# Mutating a minibinder against Takifugu eIF4G1

The target is eukaryotic translation initiation factor 4 gamma 1 from Takifugu, possibly a single domain of it.

Target sequence: MIRCVPGLYSGVKRVFVLSGGVYSLRTTELLQRVSLLKRYIEDDQKQLVVLNVVQQLVVHMDQPDGLLRMFFDVLLDEEVIQDETFFKWRSSTVAVTSVSNFFTWLQEANRPIK

Starting binder: MEIIASEIVEKNGIKFLLELSKIKEKDSYLQSVYKVKDNGTFELLNEAENKNKKRANRKVIRFLNDYVAELQ

The predicted pose of the binder on its target:
């Protein structure tokens, strides 16, 4: 069991909005908090905690279509979470089909272009 | 602008051209993906410019994989 860092769960939850009974990601809110997240989660253990918290929240929100994938895209693009940490998370968790395409392209994108 | 790498990849029987170019005046990279048509011409599907070539490549590979997945 990974100990949740104080304030992280509630802070991450704030970037979601409920509309019409379905949760979605407020991408602009997440982007505004990127620099704070980067200062908070600077090692792979804290990065793994964030990925677990996001997954738990998405499960709690009844797994809206594409929500986990969209969050992962932002975390990767803004360098909040490192490539290696995403793969470490995948190997240490139960398979999550909603992000299987994310891992397929990330693995391909890390291949050098000849 | 100078092409510095290219590669043909095949997904679901469709050939795609990945092309990486250097834009010297901006000190940046342009990654492009084209669909290779049967008549030998190329149709531009997407491109991404970034100072970091890994980031430009990521955006285009993500697009291509989503594009191919949607065809199924």
């Amino acid at each position: 069991m990974i100990r949740c860092v104080p304030g992280l769960y509630s802070g991450v939850k704030r970037v979601f909005v409920l509309s019409g009974g379905v949760y979605s990601l407020r991408t602009t809110e997440l982007l505004q908090r990127v620099s704070l997240l980067k200062r908070y989660i600077e090692d792979d253990q804290k990065q793994l905690v964030v990925l677990n918290v996001v997954q738990q929240l998405v499960v709690h929100m009844d797994q809206p279509d594409g929500l986990l994938r969209m969050f992962f895209d932002v975390l990767l693009d803004e360098e909040v979470i490192q490539d290696e940490t995403f793969f470490k998370w995948r190997s240490s968790t139960v398979a999550v089909t909603s992000v299987s395409n994310f891992f397929t392209w990330l693995q391909e994108a890390n291949r050098p272009i000849k | 602008m100078e092409i510095i790498a290219s590669e043909i990849v095949e997904k679901n029987g469709i050939k795609f051209l990945l092309e990486l170019s250097k834009i010297k005046e901006k000190d940046s990279y342009l990654q492009s993906v084209y669909k290779v048509k049967d008549n030998g011409t190329f149709e531009l599907l997407n491109e991404a410019e970034n100072k970091n070539k890994k980031r430009a490549n990521r955006k285009v590979i993500r697009f291509l994989n989503d594009y191919v997945a949607e065809l199924q």

Every structure here, and every verdict on whether binding rises, falls or holds, is computed rather than measured.

## R62W

Q: Where does the R62W variant land relative to its parent, the starting binder?

A: Below it in predicted binding. The binder's helical R62 forms salt bridges with target D73 and D77 and lies against W105, despite the like-charged R69 nearby. Tryptophan brings bulk without charge, which may fit poorly here, but the variant cannot be placed reliably.

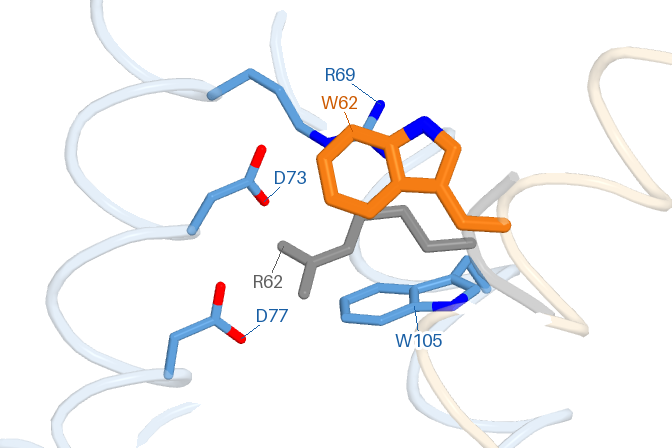
R62W near target R69, D73, D77 and W105, with the old side chain gray, the new one orange and target residues blue. Here and below, any dashes link polar atoms that lie close in one sampled model; the description keeps to bonds found in a majority of the models.

## A69H

Q: How does A69H change affinity for the target?

A: It is predicted to leave it about unchanged. The binder's helical A69 has no lasting contact, and histidine only grazes target N101, to which binder N65 gains a hydrogen bond. The position seems peripheral, and the parent stays.

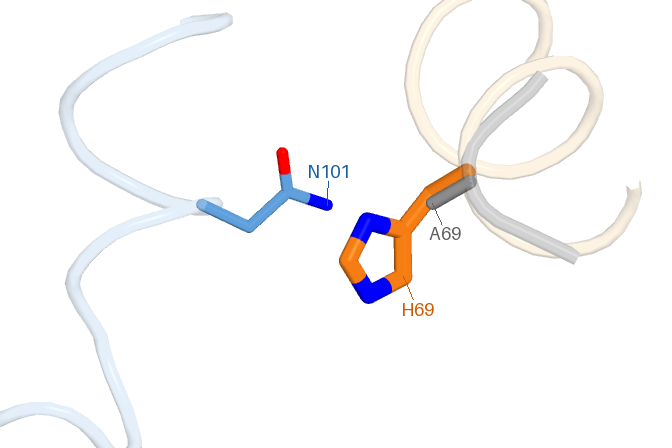
A69H beside target N101.

## I61Y+D66A

Q: If I introduce I61Y+D66A, does binding go down?

A: Yes, it is predicted to drop. On the parent's helix, I61 rests against target W105, E108 and A109, while D66 pairs with target R69. Alanine cannot keep that salt bridge, but without a trustworthy model of the complex, neither mutation can be singled out.

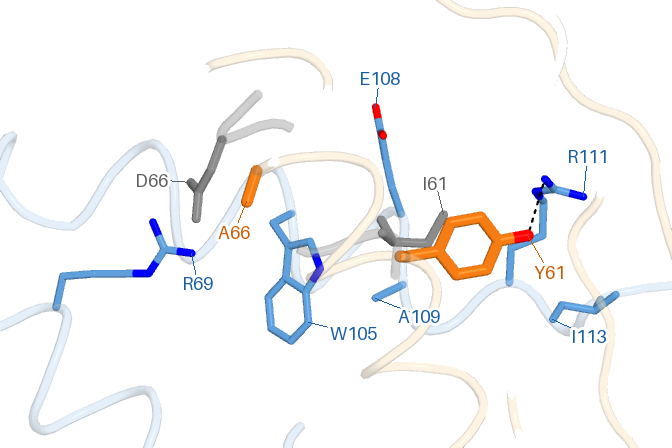
I61Y+D66A with target R69, W105, E108 and A109.

## I61Y+R62K

Q: If I61Y+R62K went into the binder, would the complex be more or less stable?

A: Less stable, by prediction. Both residues being replaced touch target W105. Lysine keeps the charge and tyrosine adds a ring, yet the binding geometry becomes uncertain, so contacts cannot explain the loss. The starting binder remains the parent.

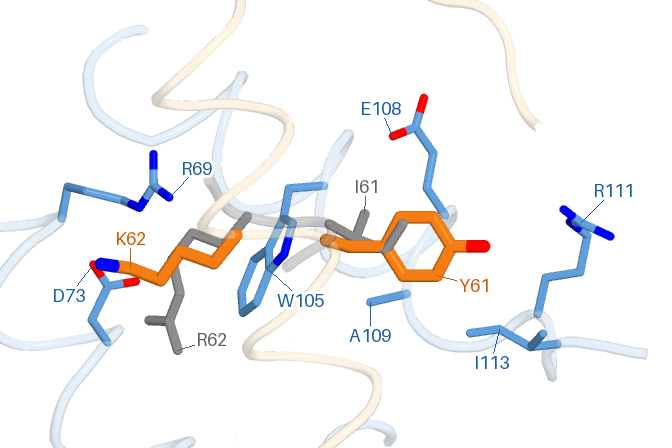
I61Y+R62K with target R69, D73, W105, E108 and A109.

## N57R+R58F

Q: Where does N57R+R58F land relative to the parent?

A: Far above it in predicted binding, and it becomes the parent. On the helix, R58 paired with target D83 and touched W105 and A109. F58 gives up the salt bridge but stays against those residues and adds target L76 and L106, suggesting that this greasy patch suits an aromatic ring.

R57 keeps the asparagine's contacts with target I113 and the A109 backbone, and adds a hydrogen bond to the E108 backbone, though it approaches the positive R111. Binder R55 shifts its hydrogen bond from the target's D77 backbone to that of L76. The two mutations share the credit.

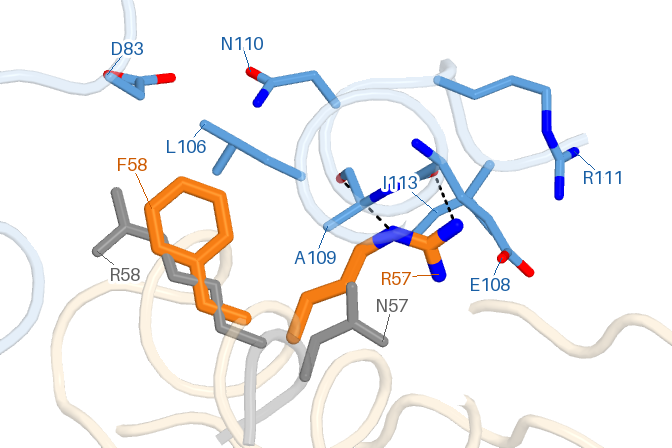
N57R+R58F with target D83, L106, E108, A109, R111 and I113.

## R57E+N65Y

Q: How does R57E+N65Y change affinity?

A: It is predicted to lower it, so the parent stays. E57 loses the arginine's backbone hydrogen bonds and only brushes target A109 and I113. Farther along the helix, Y65 gives up a hydrogen bond to target N101 and lies against T104, W105 and E108. The E7 salt bridge to target R111 and the I61 contact with target E108 also go. Lost anchoring at position 57 is a plausible cause, though not isolated.

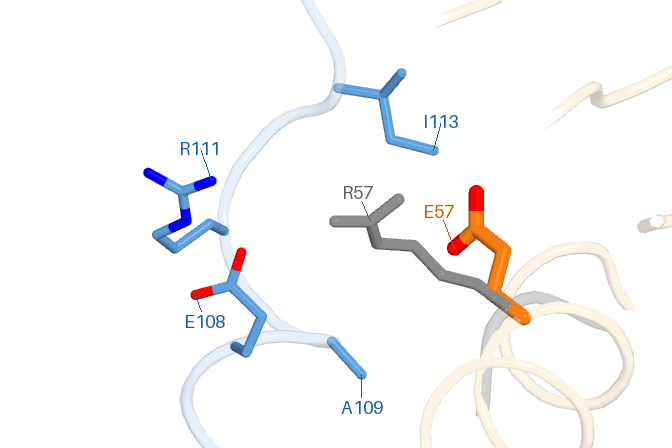
R57E near target E108, A109, R111 and I113.

## K54R+R55P+R62M

Q: If I introduce K54R+R55P+R62M, does binding go down?

A: Yes, it is predicted to drop steeply, and the binder docks differently. R54 keeps the salt bridge to target D83. P55 loses the arginine's hold on target L76 and E79, scarcely reaching D77, and proline may strain the helix. M62 leaves target D73, D77 and W105 for M70.

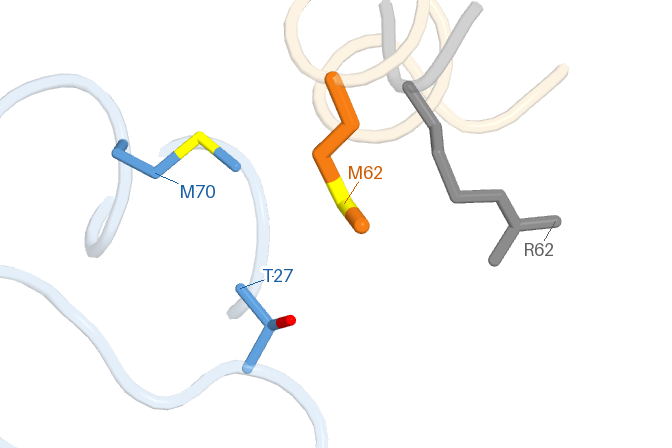
R62M with target T27 and M70, the old binder laid onto the new pose.

## R62M

Q: With R62M alone, would the complex be more or less stable?

A: Much less stable, in the prediction, and no dependable docking emerges. Methionine cannot pair with target D73 and D77, which may contribute. This mutation is enough for a large loss, so the previous trial says little about positions 54 and 55.

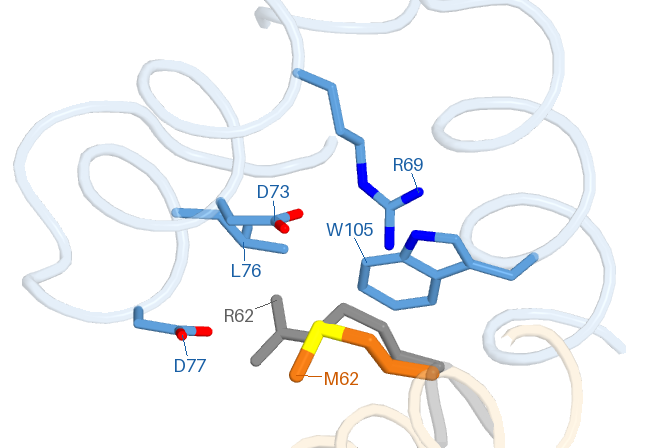
R62M with target R69, D73, D77 and W105, the variant laid onto the earlier design's pose.

## F58M

Q: Where does F58M land relative to the parent?

A: Below it in predicted binding. Methionine still meets target L76, W105 and A109 but loses D83 and L106. Greasiness alone seems insufficient, and the broad, rigid ring probably fills the patch better. F58 stays.

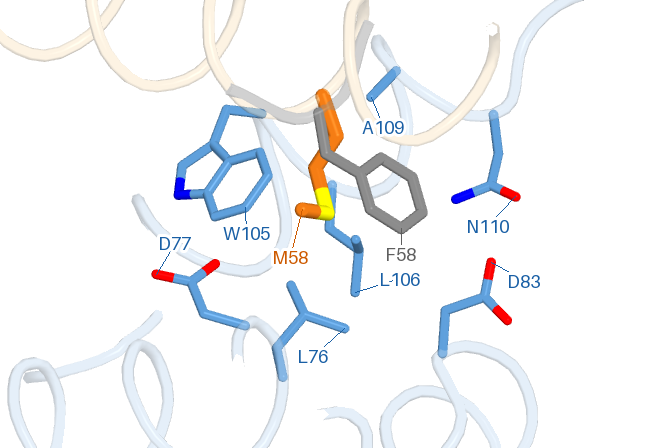
F58M with target L76, D83, W105, L106 and A109.

## R62K

Q: How does R62K change affinity?

A: It is predicted to lower it. Lysine keeps the salt bridges to target D73 and D77 and the contact with W105, so the contacts do not explain the drop. Arginine's flat guanidinium group may fit better than lysine's amine.

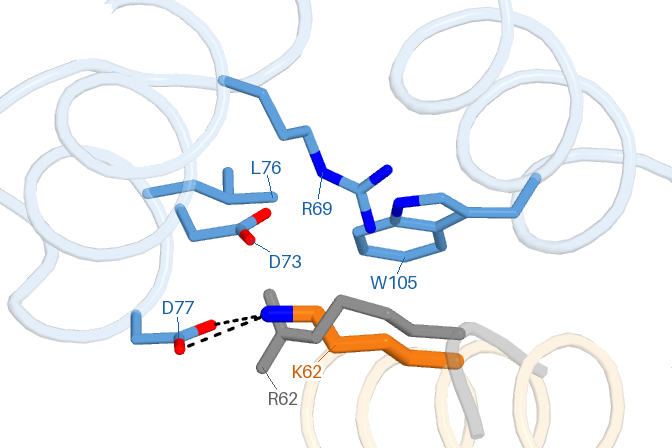
R62K with target R69, D73, D77 and W105.

## R62A+N65S

Q: If I introduce R62A+N65S, does binding go down?

A: No, it is predicted to hold steady, and the parent is kept. Both small residues touch target W105, but the salt bridges at 62 and the hydrogen bond from 65 to target N101 disappear. Binder R55 lets go of target L76 and E79, and F58 leaves target A109.

Meanwhile, binder K59 pairs with target D77, and binder N52 hydrogen-bonds to target E79. These may compensate, so R62 is not indispensable in every setting.

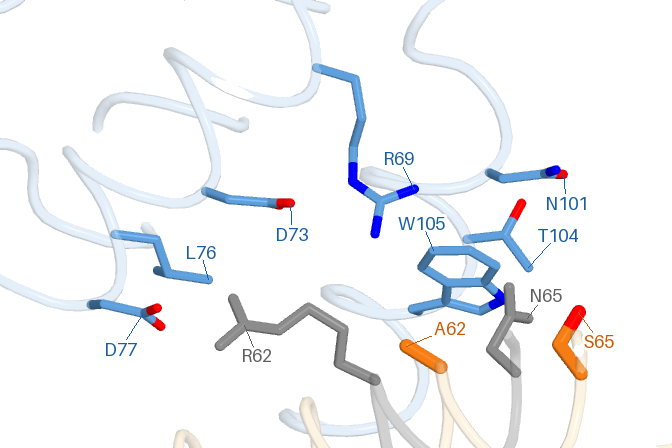
R62A+N65S with target D73, D77, N101 and W105.

## N65H

Q: With N65H, would the complex be more or less stable?

A: More stable, by prediction, and this becomes the parent. Histidine trades the hydrogen bond to target N101 for one to E108, and nestles against T104, W105 and E108. A compact polar ring appears to be one way to use this spot.

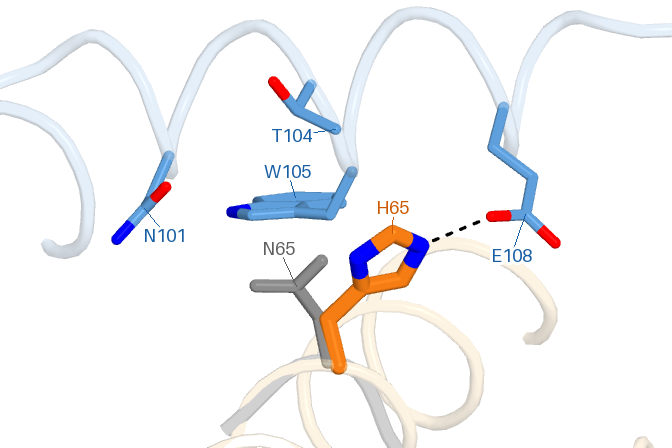
N65H with target N101, T104, W105 and E108.

## R55K+I61Y

Q: Where does R55K+I61Y land relative to the parent?

A: On par in predicted binding, so it is not carried forward. K55 forms a salt bridge with target E79 but loses hydrogen bonds to Q82 and the L76 backbone. Y61 keeps target E108 and A109 but leaves W105. Binder R57 and H65 each lose a contact with target E108. Gains and losses may cancel.

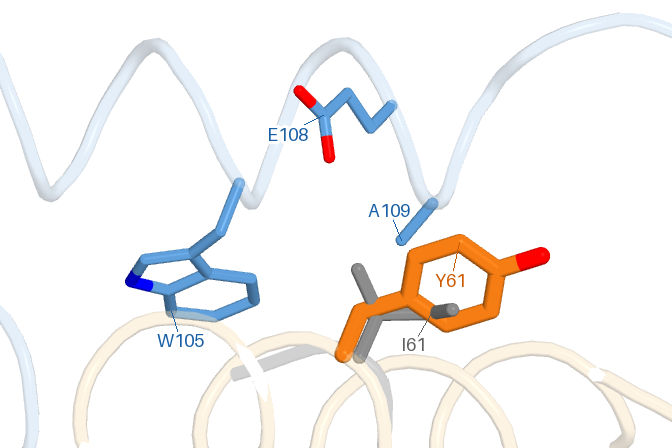
I61Y with target W105, E108 and A109.

## I61F

Q: How does I61F change affinity?

A: It is predicted to raise it, giving a new parent. F61 lies against target E108 and A109 but leaves W105, and binder R57 loses its hydrogen bond to the E108 backbone. These changes do not explain the gain. The ring may cover the surface better than isoleucine, though tyrosine, tried only in combinations, never brought an improvement.

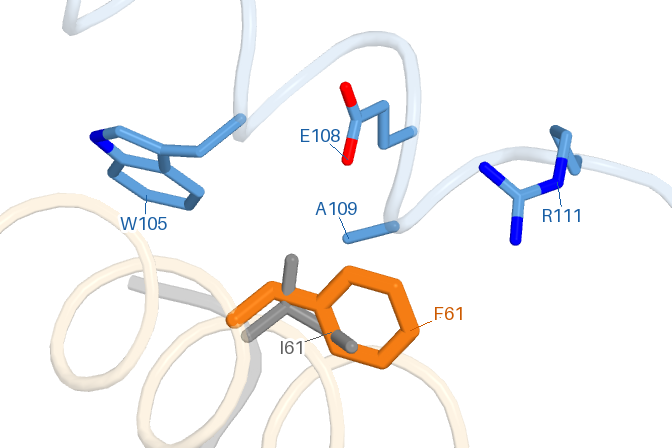
I61F with target W105, E108, A109 and R111.

## E7D+K11N+H65G

Q: If I introduce E7D+K11N+H65G, does binding go down?

A: No, it is predicted to go up, and the variant becomes the parent. On the binder's first strand, D7 and N11 give up salt bridges to target R111 and E108, respectively. G65 loses its hold on target E108 and only skims W105.

Binder K54 moves from target D83 to a hydrogen bond with N110, while R55 trades its E79 contact and L76 hydrogen bond for packing against target L76. The helix may settle better, but the lost contacts do not explain the gain, and no single mutation earns the credit.

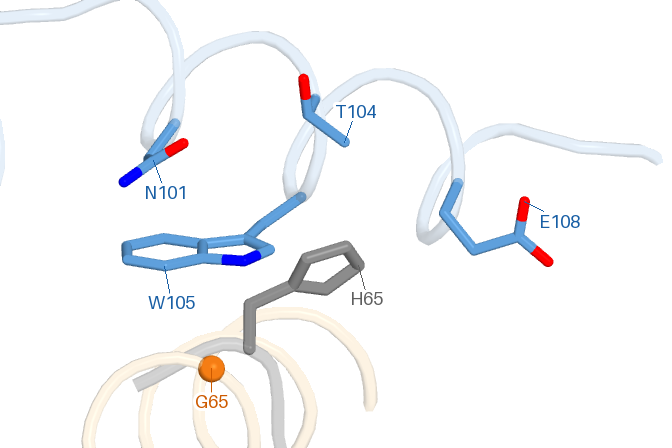
H65G with target N101, T104, W105 and E108.

## I4V

Q: With I4V, would the complex be more or less stable?

A: About equally stable, by prediction. Both side chains on this binder strand make only glancing contact with target I113, so trimming a carbon probably matters little. The parent stays.

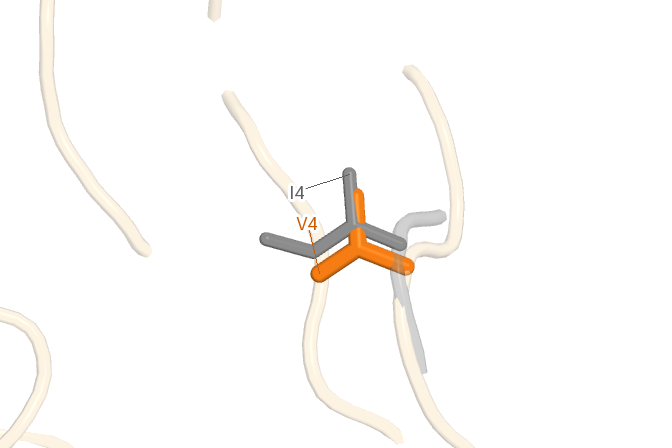
I4V, with no target residue close enough to be drawn.

## What this target wants from a binder

The best design carries E7D+K11N+N57R+R58F+I61F+N65G. It is predicted to bind far better than the start, with a confidently modelled interface.

Final binder: MEIIASDIVENNGIKFLLELSKIKEKDSYLQSVYKVKDNGTFELLNEAENKNKKRARFKVFRFLGDYVAELQ

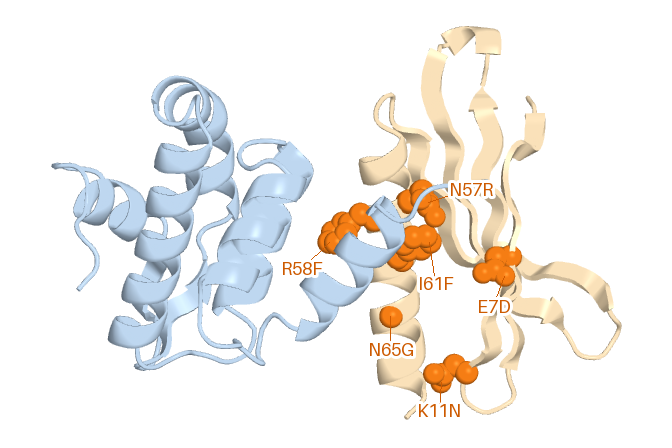
The final complex, with the target pale blue, the binder pale orange and side chains that differ from the start as orange spheres.

The predictions favor a binder helix with an aromatic center. In the final model, F58 meets target L76, F102, W105 and L106, while F61 covers W105, E108 and A109.

Around that center, they favor charged side chains. Binder R57 hydrogen-bonds to the backbone of target A109 and R111, and R62 pairs with target D73 and D77. Binder K54, R55 and D66 pair with target E84, D83 and R69, respectively, although their individual worth is untested.

Binder position 65 can take histidine or, alongside other mutations, glycine. Positions 4 and 69 tolerate the substitutions tried, and the strand's salt bridges appear dispensable.

The predictions disfavor methionine at 58 and tryptophan, methionine or lysine at 62, where alanine breaks even when paired with N65S. Glutamate at 57, proline at 55 and alanine at 66 warrant caution, though each appears only in an unfavorable combination.